Q: The target is a MoaD/ThiS family protein from Anaerolineae: MNVNIEFTGVSRVLTGQPGCSLTLNPGDTIREVIIALGKQYPALIGDIITKDGKNLVATNVFSLNGKKILHESDLQFQPADGDKLILLSLLAGG

The starting binder is a nanobody, numbered sequentially along its chain: QVQLQESGGGLVQAGGSLRLSCAASGSVFSINIMGWYRQAPGKQRELLASIFIEGDSFYADSVKDRFTISRDNAKNTVYLQINSLKPEDTAVYYCNSMDLGGSSPLLVYWGQGTQVTVSS

Co-folded model of the target and the binder:
Amino acid sequence: MNVNIEFTGVSRVLTGQPGCSLTLNPGDTIREVIIALGKQYPALIGDIITKDGKNLVATNVFSLNGKKILHESDLQFQPADGDKLILLSLLAGG
Amino acid sequence: QVQLQESGGGLVQAGGSLRLSCAASGSVFSINIMGWYRQAPGKQRELLASIFIEGDSFYADSVKDRFTISRDNAKNTVYLQINSLKPEDTAVYYCNSMDLGGSSPLLVYWGQGTQVTVSS
Repeated sequence: MNVNIEFTGVSRVLTGQPGCSLTLNPGDTIREVIIALGKQYPALIGDIITKDGKNLVATNVFSLNGKKILHESDLQFQPADGDKLILLSLLAGG
Repeated sequence: QVQLQESGGGLVQAGGSLRLSCAASGSVFSINIMGWYRQAPGKQRELLASIFIEGDSFYADSVKDRFTISRDNAKNTVYLQINSLKPEDTAVYYCNSMDLGGSSPLLVYWGQGTQVTVSS
């Protein structure tokens, strides 16, 4: 299962990339997305991803396919193959 | 090609209230997250509240008991009700929009700001 990540603002600067593709197991959730991003891009830890690598800092959210915002309570949400997640900072305004 | 215009600012005595409005015009069907921010002289711009197109909201801890964000999608307008105002709330208040309608990169728009001045 492939999930496409778009980085914006601070996350684009910290990763040095406009986005990436993650390969996940079927049934993996947003938590596994966050864990995978923190492992691939350690620079995200602290400002974007919490120090334990398992959550977004509260002012950061994912947009799902430009249609839905995934809040901290949605960590159990299971993305589908080909989903696009846009990583946003509310604190920065984008 | 979105234009944002804030209104509703002004001079108010401490303890008073204001309702700020942010009207969006242009290609507004792709606006997904709107927010209110403020900037006092000599300080960095700070997040106050955000509202998502489905109606869910986020509030900064410093204002969550006094400020309320809402939106009218038919009018492409976002509101900020600001209550129990204090002199430290004096700032220029800005709205912004993060357009997430499937476009890449993310499109971000800012209004020009409306002044709120709270007298003691």

A: All structures and binding outcomes here are computed predictions, not measurements.

Q: Could N32S in the binder's CDR1, E54D in CDR2 and L106N in CDR3 boost binding?

A: No, they are predicted to reduce it. The binder's Leu106 rests against target Leu88 and Gly94, whereas Asn106 finds no lasting partner, and binder Leu100 also loses target Leu88. Binder Ser32 gains contact with target Ile69, while position 54 stays marginal. Lost hydrophobic packing is a plausible cause, though the changes are not separated.

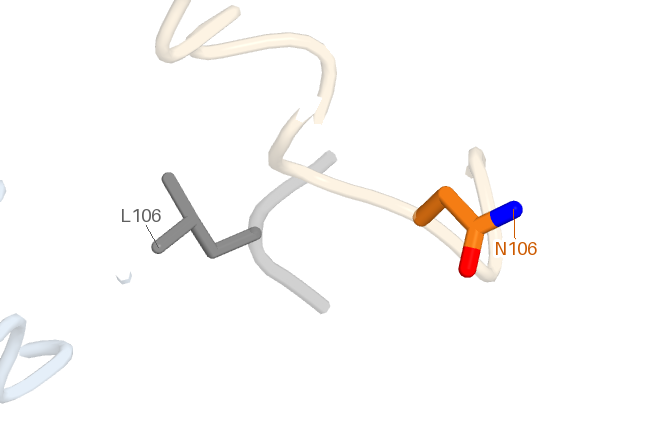
L106N, with the old binder laid onto the new pose, old side chain gray and new orange; target residues, blue in close-ups, are too distant to appear. Dashes in these pictures mark polar contacts in a single prediction; the discussion ignores those that don't recur across predictions.

Q: Would swapping the starting design for the I33V, N96F, L100W variant improve binding?

A: No, a large setback is predicted. Originally, the binder's Ile33 touches target Ile69, its Asn96 hydrogen-bonds to the backbone of target Gly93, and its Leu100 meets target Leu88. The variant cannot be placed reliably, so crowding by the two new CDR3 rings is only a guess.

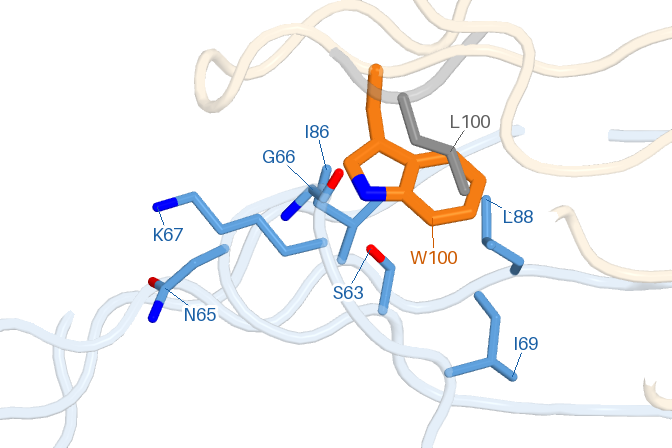
L100W laid onto the earlier pose, near target Gly66, Ile86 and Leu88.

Q: What is the expected effect of S50F, F58L and L106N?

A: They are expected to diminish binding greatly. The binder's Ser50 and Phe58, in CDR2, both lie against target Leu90, and its Leu106 covers target Leu88. With both hydrophobic patches altered, no dependable binding arrangement emerges, and no single change can be blamed.

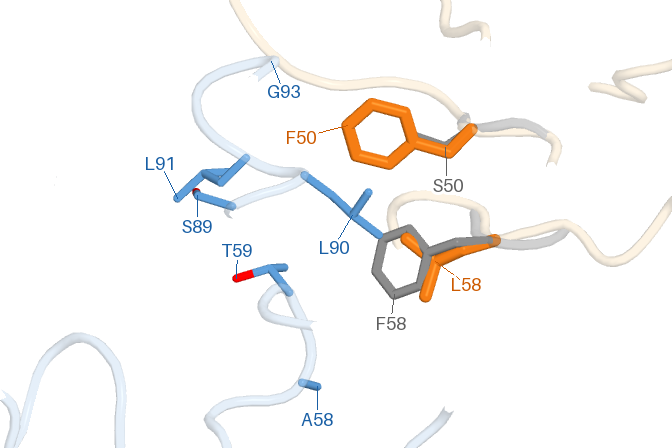
F58L and S50F laid onto the earlier pose, near target Ala58, Thr59 and Leu90.

Q: How does the F58W, S104G, V108L variant stack up against the starting design?

A: Behind it in predicted binding. Binder Trp58 keeps target Leu90 but loses Thr59, and binder Gly104 lacks the hydroxyl that serine offers in its hydrogen bond with target Glu6. Binder Leu108 reaches target Ala92, while the binder's Tyr37, Asn96 and Met98 each lose a contact with target Gly93. This suggests a looser hold on the target's C-terminal tail.

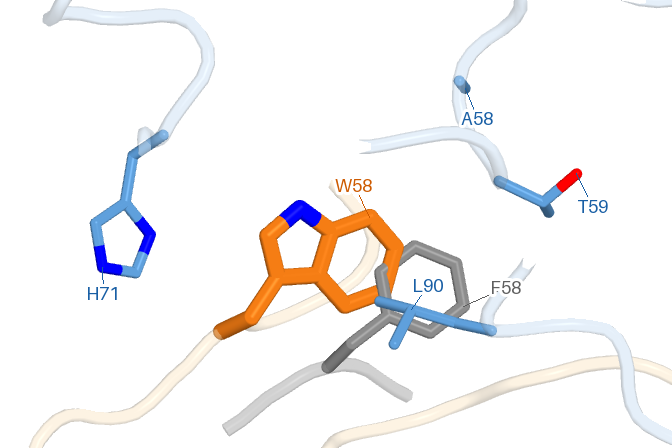
F58W beside target Ala58, Thr59, His71 and Leu90.

Q: Is the F52S, N96F, L100Y variant a stronger binder or a weaker one?

A: A much weaker one, as modelled. The binder's Phe52 spans target Ile69, His71 and Leu90, a surface serine is too small to cover. Binder Phe96 cannot supply asparagine's side-chain hydrogen bond, and Tyr100 replaces a leucine that meets target Leu88. Any of these could matter, but the new contacts are too uncertain to read.

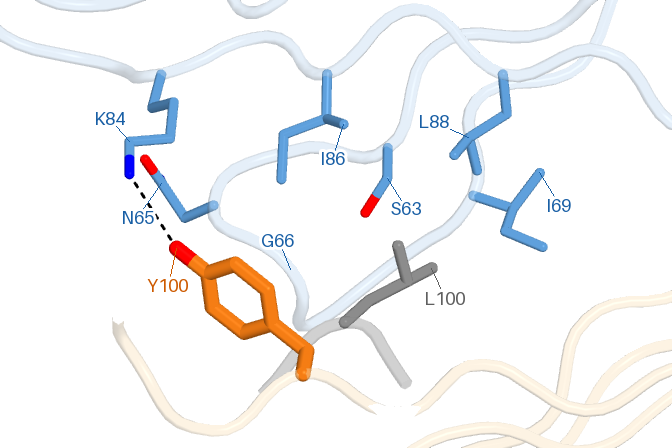
L100Y near target Asn65, Gly66, Ile86 and Leu88.

Q: Could D56Y, in CDR2, boost binding?

A: Yes, it is predicted to, and this variant becomes the current lead. Binder Asp56 hydrogen-bonds to target His71, whereas Tyr56 packs against it. As the only change, it earns the credit, and the likely reason is that a broad aromatic ring suits this histidine better than a small carboxylate does from this position.

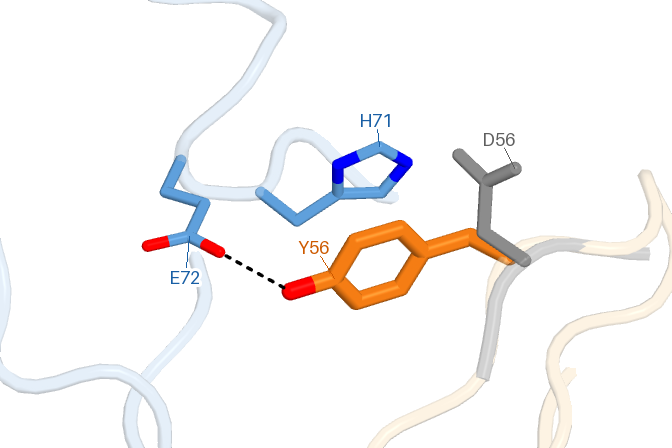
D56Y near target His71 and Glu72, with the old binder laid onto the new pose.

Q: Would adding I33S, F52W and S104E to the current lead improve it?

A: No, the prediction is a major setback. In the lead, binder Ile33 and Phe52 share target Ile69 and Leu90, and binder Ser104 hydrogen-bonds to target Glu6. The variant has no trustworthy placement. Serine may cover too little, tryptophan may be too bulky, or glutamate may repel target Glu6.

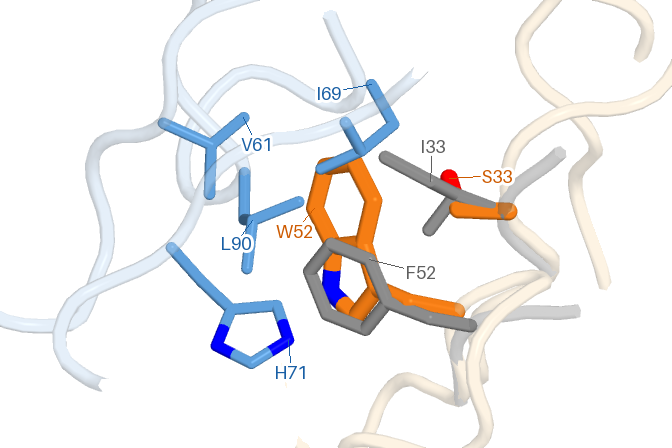
F52W and I33S laid onto the earlier pose, with target Val61, Ile69, His71 and Leu90.

Q: What effect should N32Y, N96F and V108T have?

A: They are expected to diminish binding sharply, and the variant's position on the target is unresolved. In the lead, binder Asn32 only grazes target Lys67 and Ile69, while binder Asn96 and Val108 engage target Gly93. Every variant with N96F has fared badly, which casts suspicion on it, although it never appears alone.

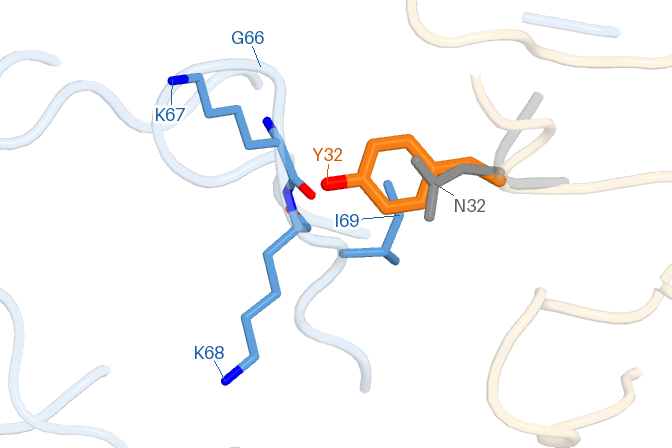
N32Y laid onto the earlier pose, beside target Gly66, Lys67, Lys68 and Ile69.

Q: How does F58Y compare with the current lead?

A: Roughly level in predicted binding, so the lead stays. Either ring at binder position 58 lies against target Ala58, Thr59 and Leu90. The added hydroxyl seems to be tolerated without contributing much.

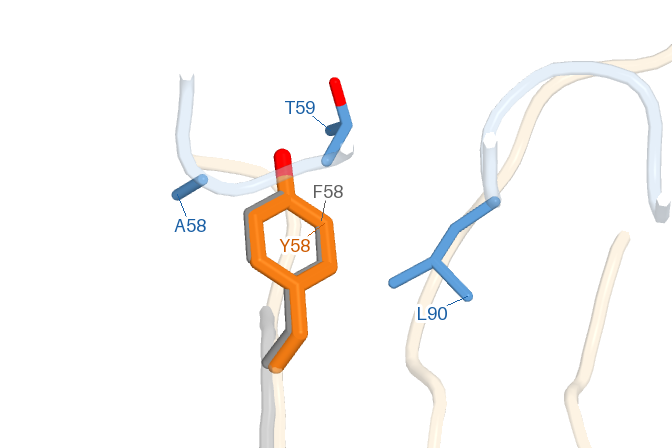
F58Y beside target Ala58, Thr59 and Leu90.

Q: Do F52Y, E54Q and Y56L make a stronger binder or a weaker one?

A: A far weaker one is predicted. All three binder positions border target His71: Phe52 and Tyr56 press against it, and Glu54 skims it. The variant yields no reliable contacts to compare. Losing the ring at 56 may hurt, as may bringing a hydroxyl near the target's nonpolar Val61, Ile69 and Leu90.

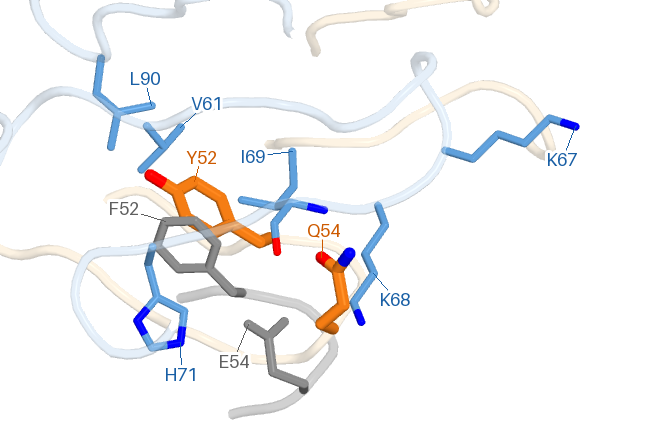
F52Y and E54Q near target Val61, Ile69, His71 and Leu90.

Q: Could E54D, F58Y and G101S boost binding?

A: Yes, a gain is predicted, and all three join D56Y in the current lead. The binder's shorter Asp54 hydrogen-bonds to target His71, despite sitting near the like-charged target Asp74. Binder Tyr58 keeps target Ala58 and Thr59 but loses Leu90, and binder position 101 still just brushes target Gly66. The new hydrogen bond is an appealing explanation, but it does not form in the earlier E54D variant, so context probably matters.

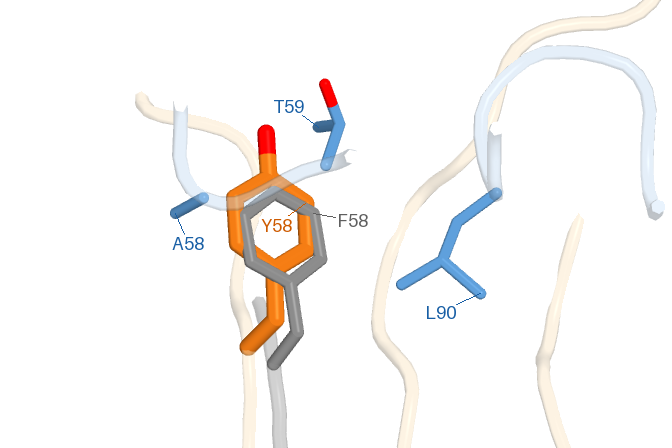
F58Y with target Ala58, Thr59 and Leu90.

Q: Would trading the current lead for the M98L, G102E, V108I variant, all in CDR3, be an improvement?

A: No, a predicted setback. Binder Met98 lies along target Leu90, Gly93 and Gly94, whereas the branched Leu98 hardly reaches Leu90. The binder's Tyr37 and Asn96 also lose contacts with target Gly93, and its position 108 stays peripheral. Binder Glu102 exchanges glycine's backbone hydrogen bond with target Gly66 for a salt bridge to target Lys67, which apparently cannot offset the losses at the tail.

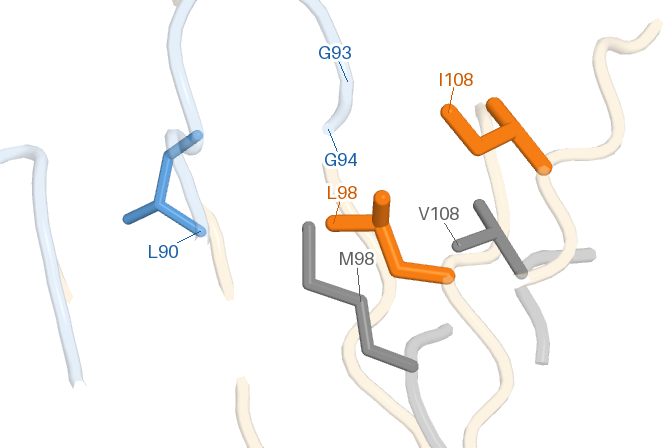
M98L and V108I beside target Leu90, Gly93 and Gly94.

Q: What is the expected effect of Y56Q, S101Q and V108L?

A: Binding is expected to fall steeply. Binder Gln56 keeps target His71 but loses tyrosine's packing and hydrogen bond with target Glu72. Binder Gln101 has no stable partner, and although binder Leu108 meets target Gly93, the nanobody shifts and its Met98 leaves target Gly94. Given the earlier gain from D56Y, removing that tyrosine probably contributes.

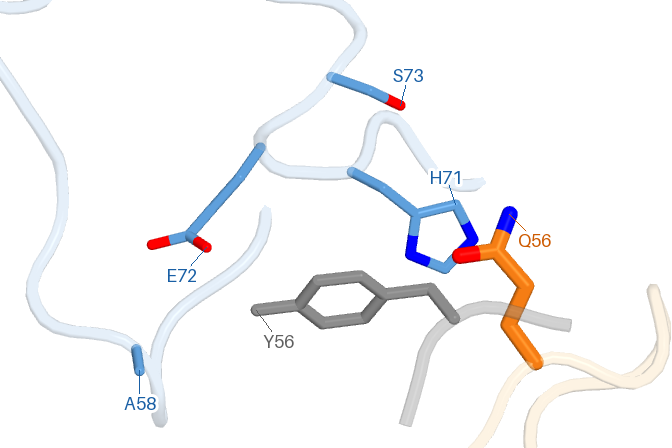
Y56Q near target Ala58, His71, Glu72 and Ser73.

Q: How does the Y56S, M98Q, S101G variant stack up against the current lead?

A: Far behind in the prediction, and bound in a different orientation. Binder Ser56 touches and hydrogen-bonds to target His71 but misses Glu72. Binder Gln98 meets target Leu91 in place of Leu90, Gly93 and Gly94, and binder Gly101 makes no consistent contact. The polar replacements may lack the packing surface of tyrosine and methionine.

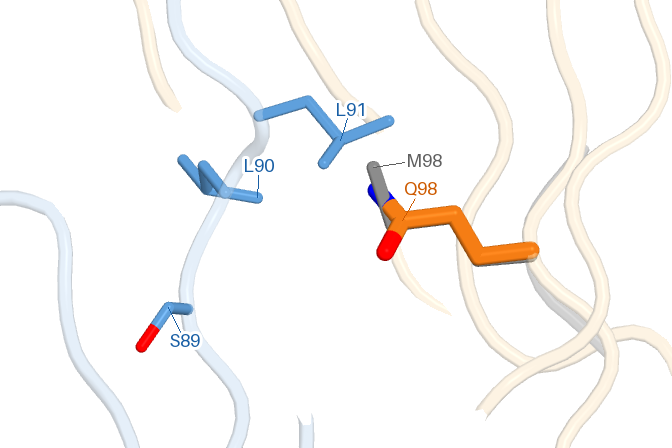
M98Q near target Ser89, Leu90 and Leu91, with the old binder laid onto the new pose.

Q: Does V108I alone give a stronger binder or a weaker one?

A: A weaker one, by prediction. Binder Val108 only skims target Gly93 and Gly94, and Ile108 only skims target Ala92. The losses appear elsewhere: the binder's Asn96 and Gly102 lose hydrogen bonds to target Gly93 and Gly66 respectively, and its Met98 loses target Gly94. One extra carbon seems enough to disturb how CDR3 sits.

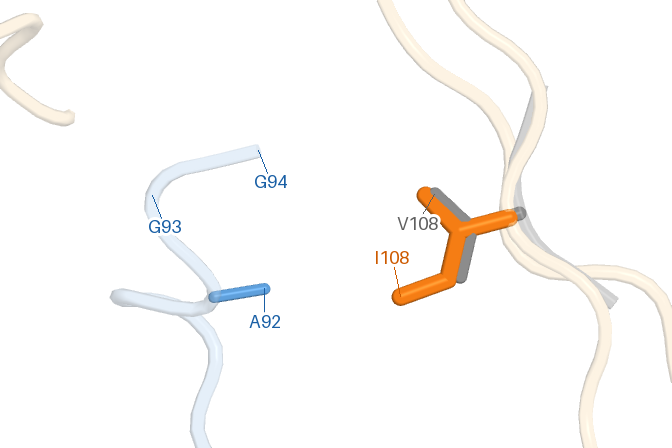
V108I beside target Ala92, Gly93 and Gly94.

Q: Could Y58L boost binding?

A: No, it is predicted to reduce binding greatly. Binder Tyr58 rests on target Ala58 and Thr59, while Leu58 makes only glancing contact with target Ala58 and Leu90. Binder Asn32 also loses target Ile69. Since phenylalanine and tyrosine fare alike here, the site appears to need a flat ring, beyond mere hydrophobicity.

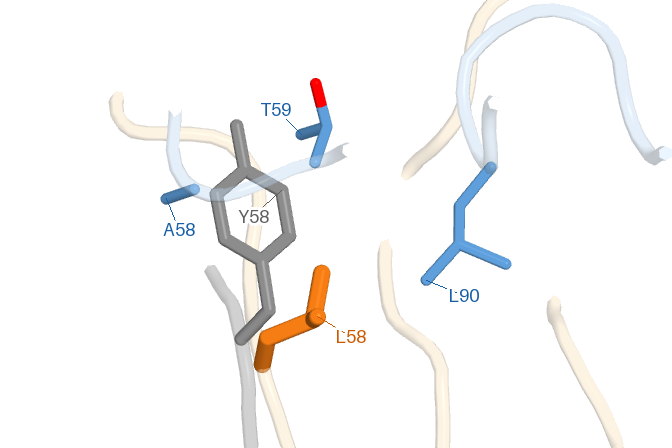
Y58L beside target Ala58, Thr59 and Leu90.

Q: Would swapping the current lead for the I53S, S101G, G102E variant improve binding?

A: Yes, an improvement is predicted, and it becomes the current lead. Binder Glu102 packs against target Lys67, replacing glycine's backbone hydrogen bond to target Gly66. Binder position 53 stays out of contact, and the restored Gly101 is marginal. In CDR1, the binder's Ile31 gains target Gly66, Lys67 and Lys68 as its Asn32 and Ile33 release target Ile69. Binder Asp54 also no longer sits close to target Asp74. New packing and eased repulsion may both help, but no change is isolated.

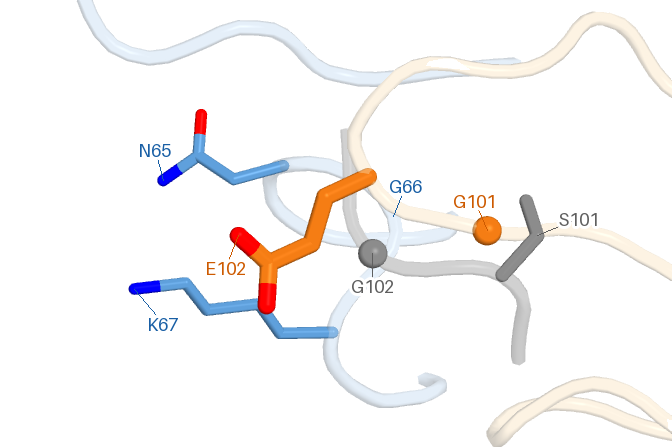
G102E and S101G near target Asn65, Gly66 and Lys67.

Q: Is the S50N, F52I, G101Q variant stronger or weaker than the current lead?

A: Much weaker, as computed. Binder Ile52 keeps only target Ile69, giving up phenylalanine's contacts with target Val61, His71 and Leu90. Binder Asn50 hydrogen-bonds to the backbone of target Leu90, but the binder's framework Leu47 loses that residue, and other tail contacts rearrange. Binder Gln101 remains marginal. Stripping cover from the hydrophobic patch probably costs more than the new contacts return.

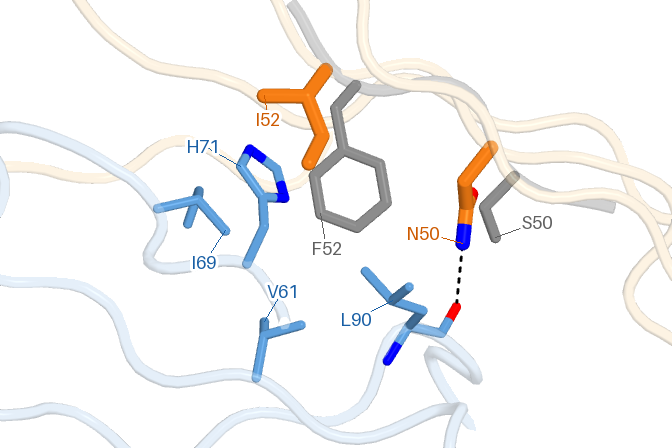
F52I and S50N with target Val61, Ile69, His71 and Leu90.

Q: Which design is best overall?

A: The one carrying I53S, E54D, D56Y, F58Y and G102E. Its predicted binding is far better than the starting design's, and its interface is modelled with confidence. Its sequence is: QVQLQESGGGLVQAGGSLRLSCAASGSVFSINIMGWYRQAPGKQRELLASIFSDGYSYYADSVKDRFTISRDNAKNTVYLQINSLKPEDTAVYYCNSMDLGESSPLLVYWGQGTQVTVSS

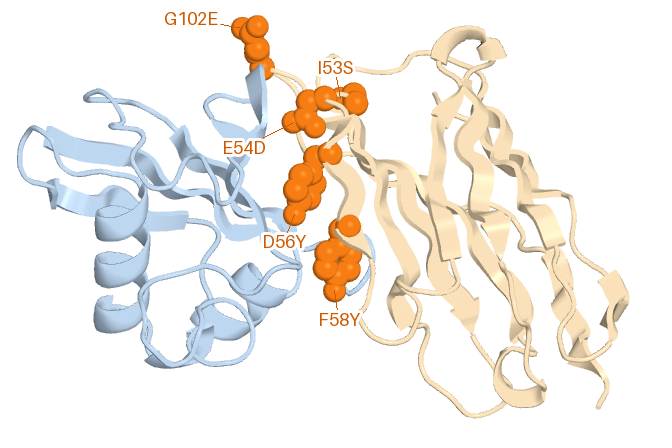
The final complex, with the target pale blue, the binder pale orange and side chains that differ from the start as orange spheres.

Q: What does this target want from a binder?

A: The predictions favor an aromatic CDR2. Binder Phe52 covers target Val61, Ile69, His71 and Leu90, binder Tyr56 and Asp54 engage target His71, and tyrosine or phenylalanine at binder position 58 lies on target Ala58 and Thr59. The evidence is firmest at 56 and 58, where single changes isolate the effect.

They also favor an undisturbed hold on the target's tail, Leu90 to Gly94. The binder's Tyr37 and Asn96 hydrogen-bond to its backbone, while the binder's Ile33, Leu47, small Ser50, Met98, Leu106 and Trp110 pack around it. Binder Ile31 and Glu102 add contact around target Lys67.

The clearest things to avoid in the binder are leucine at 58 and isoleucine in place of Val108. Replacing Phe52 or Met98, enlarging Ser50, putting a ring at 96 or making 106 polar also accompanies weaker predicted binding, though only ever alongside other changes.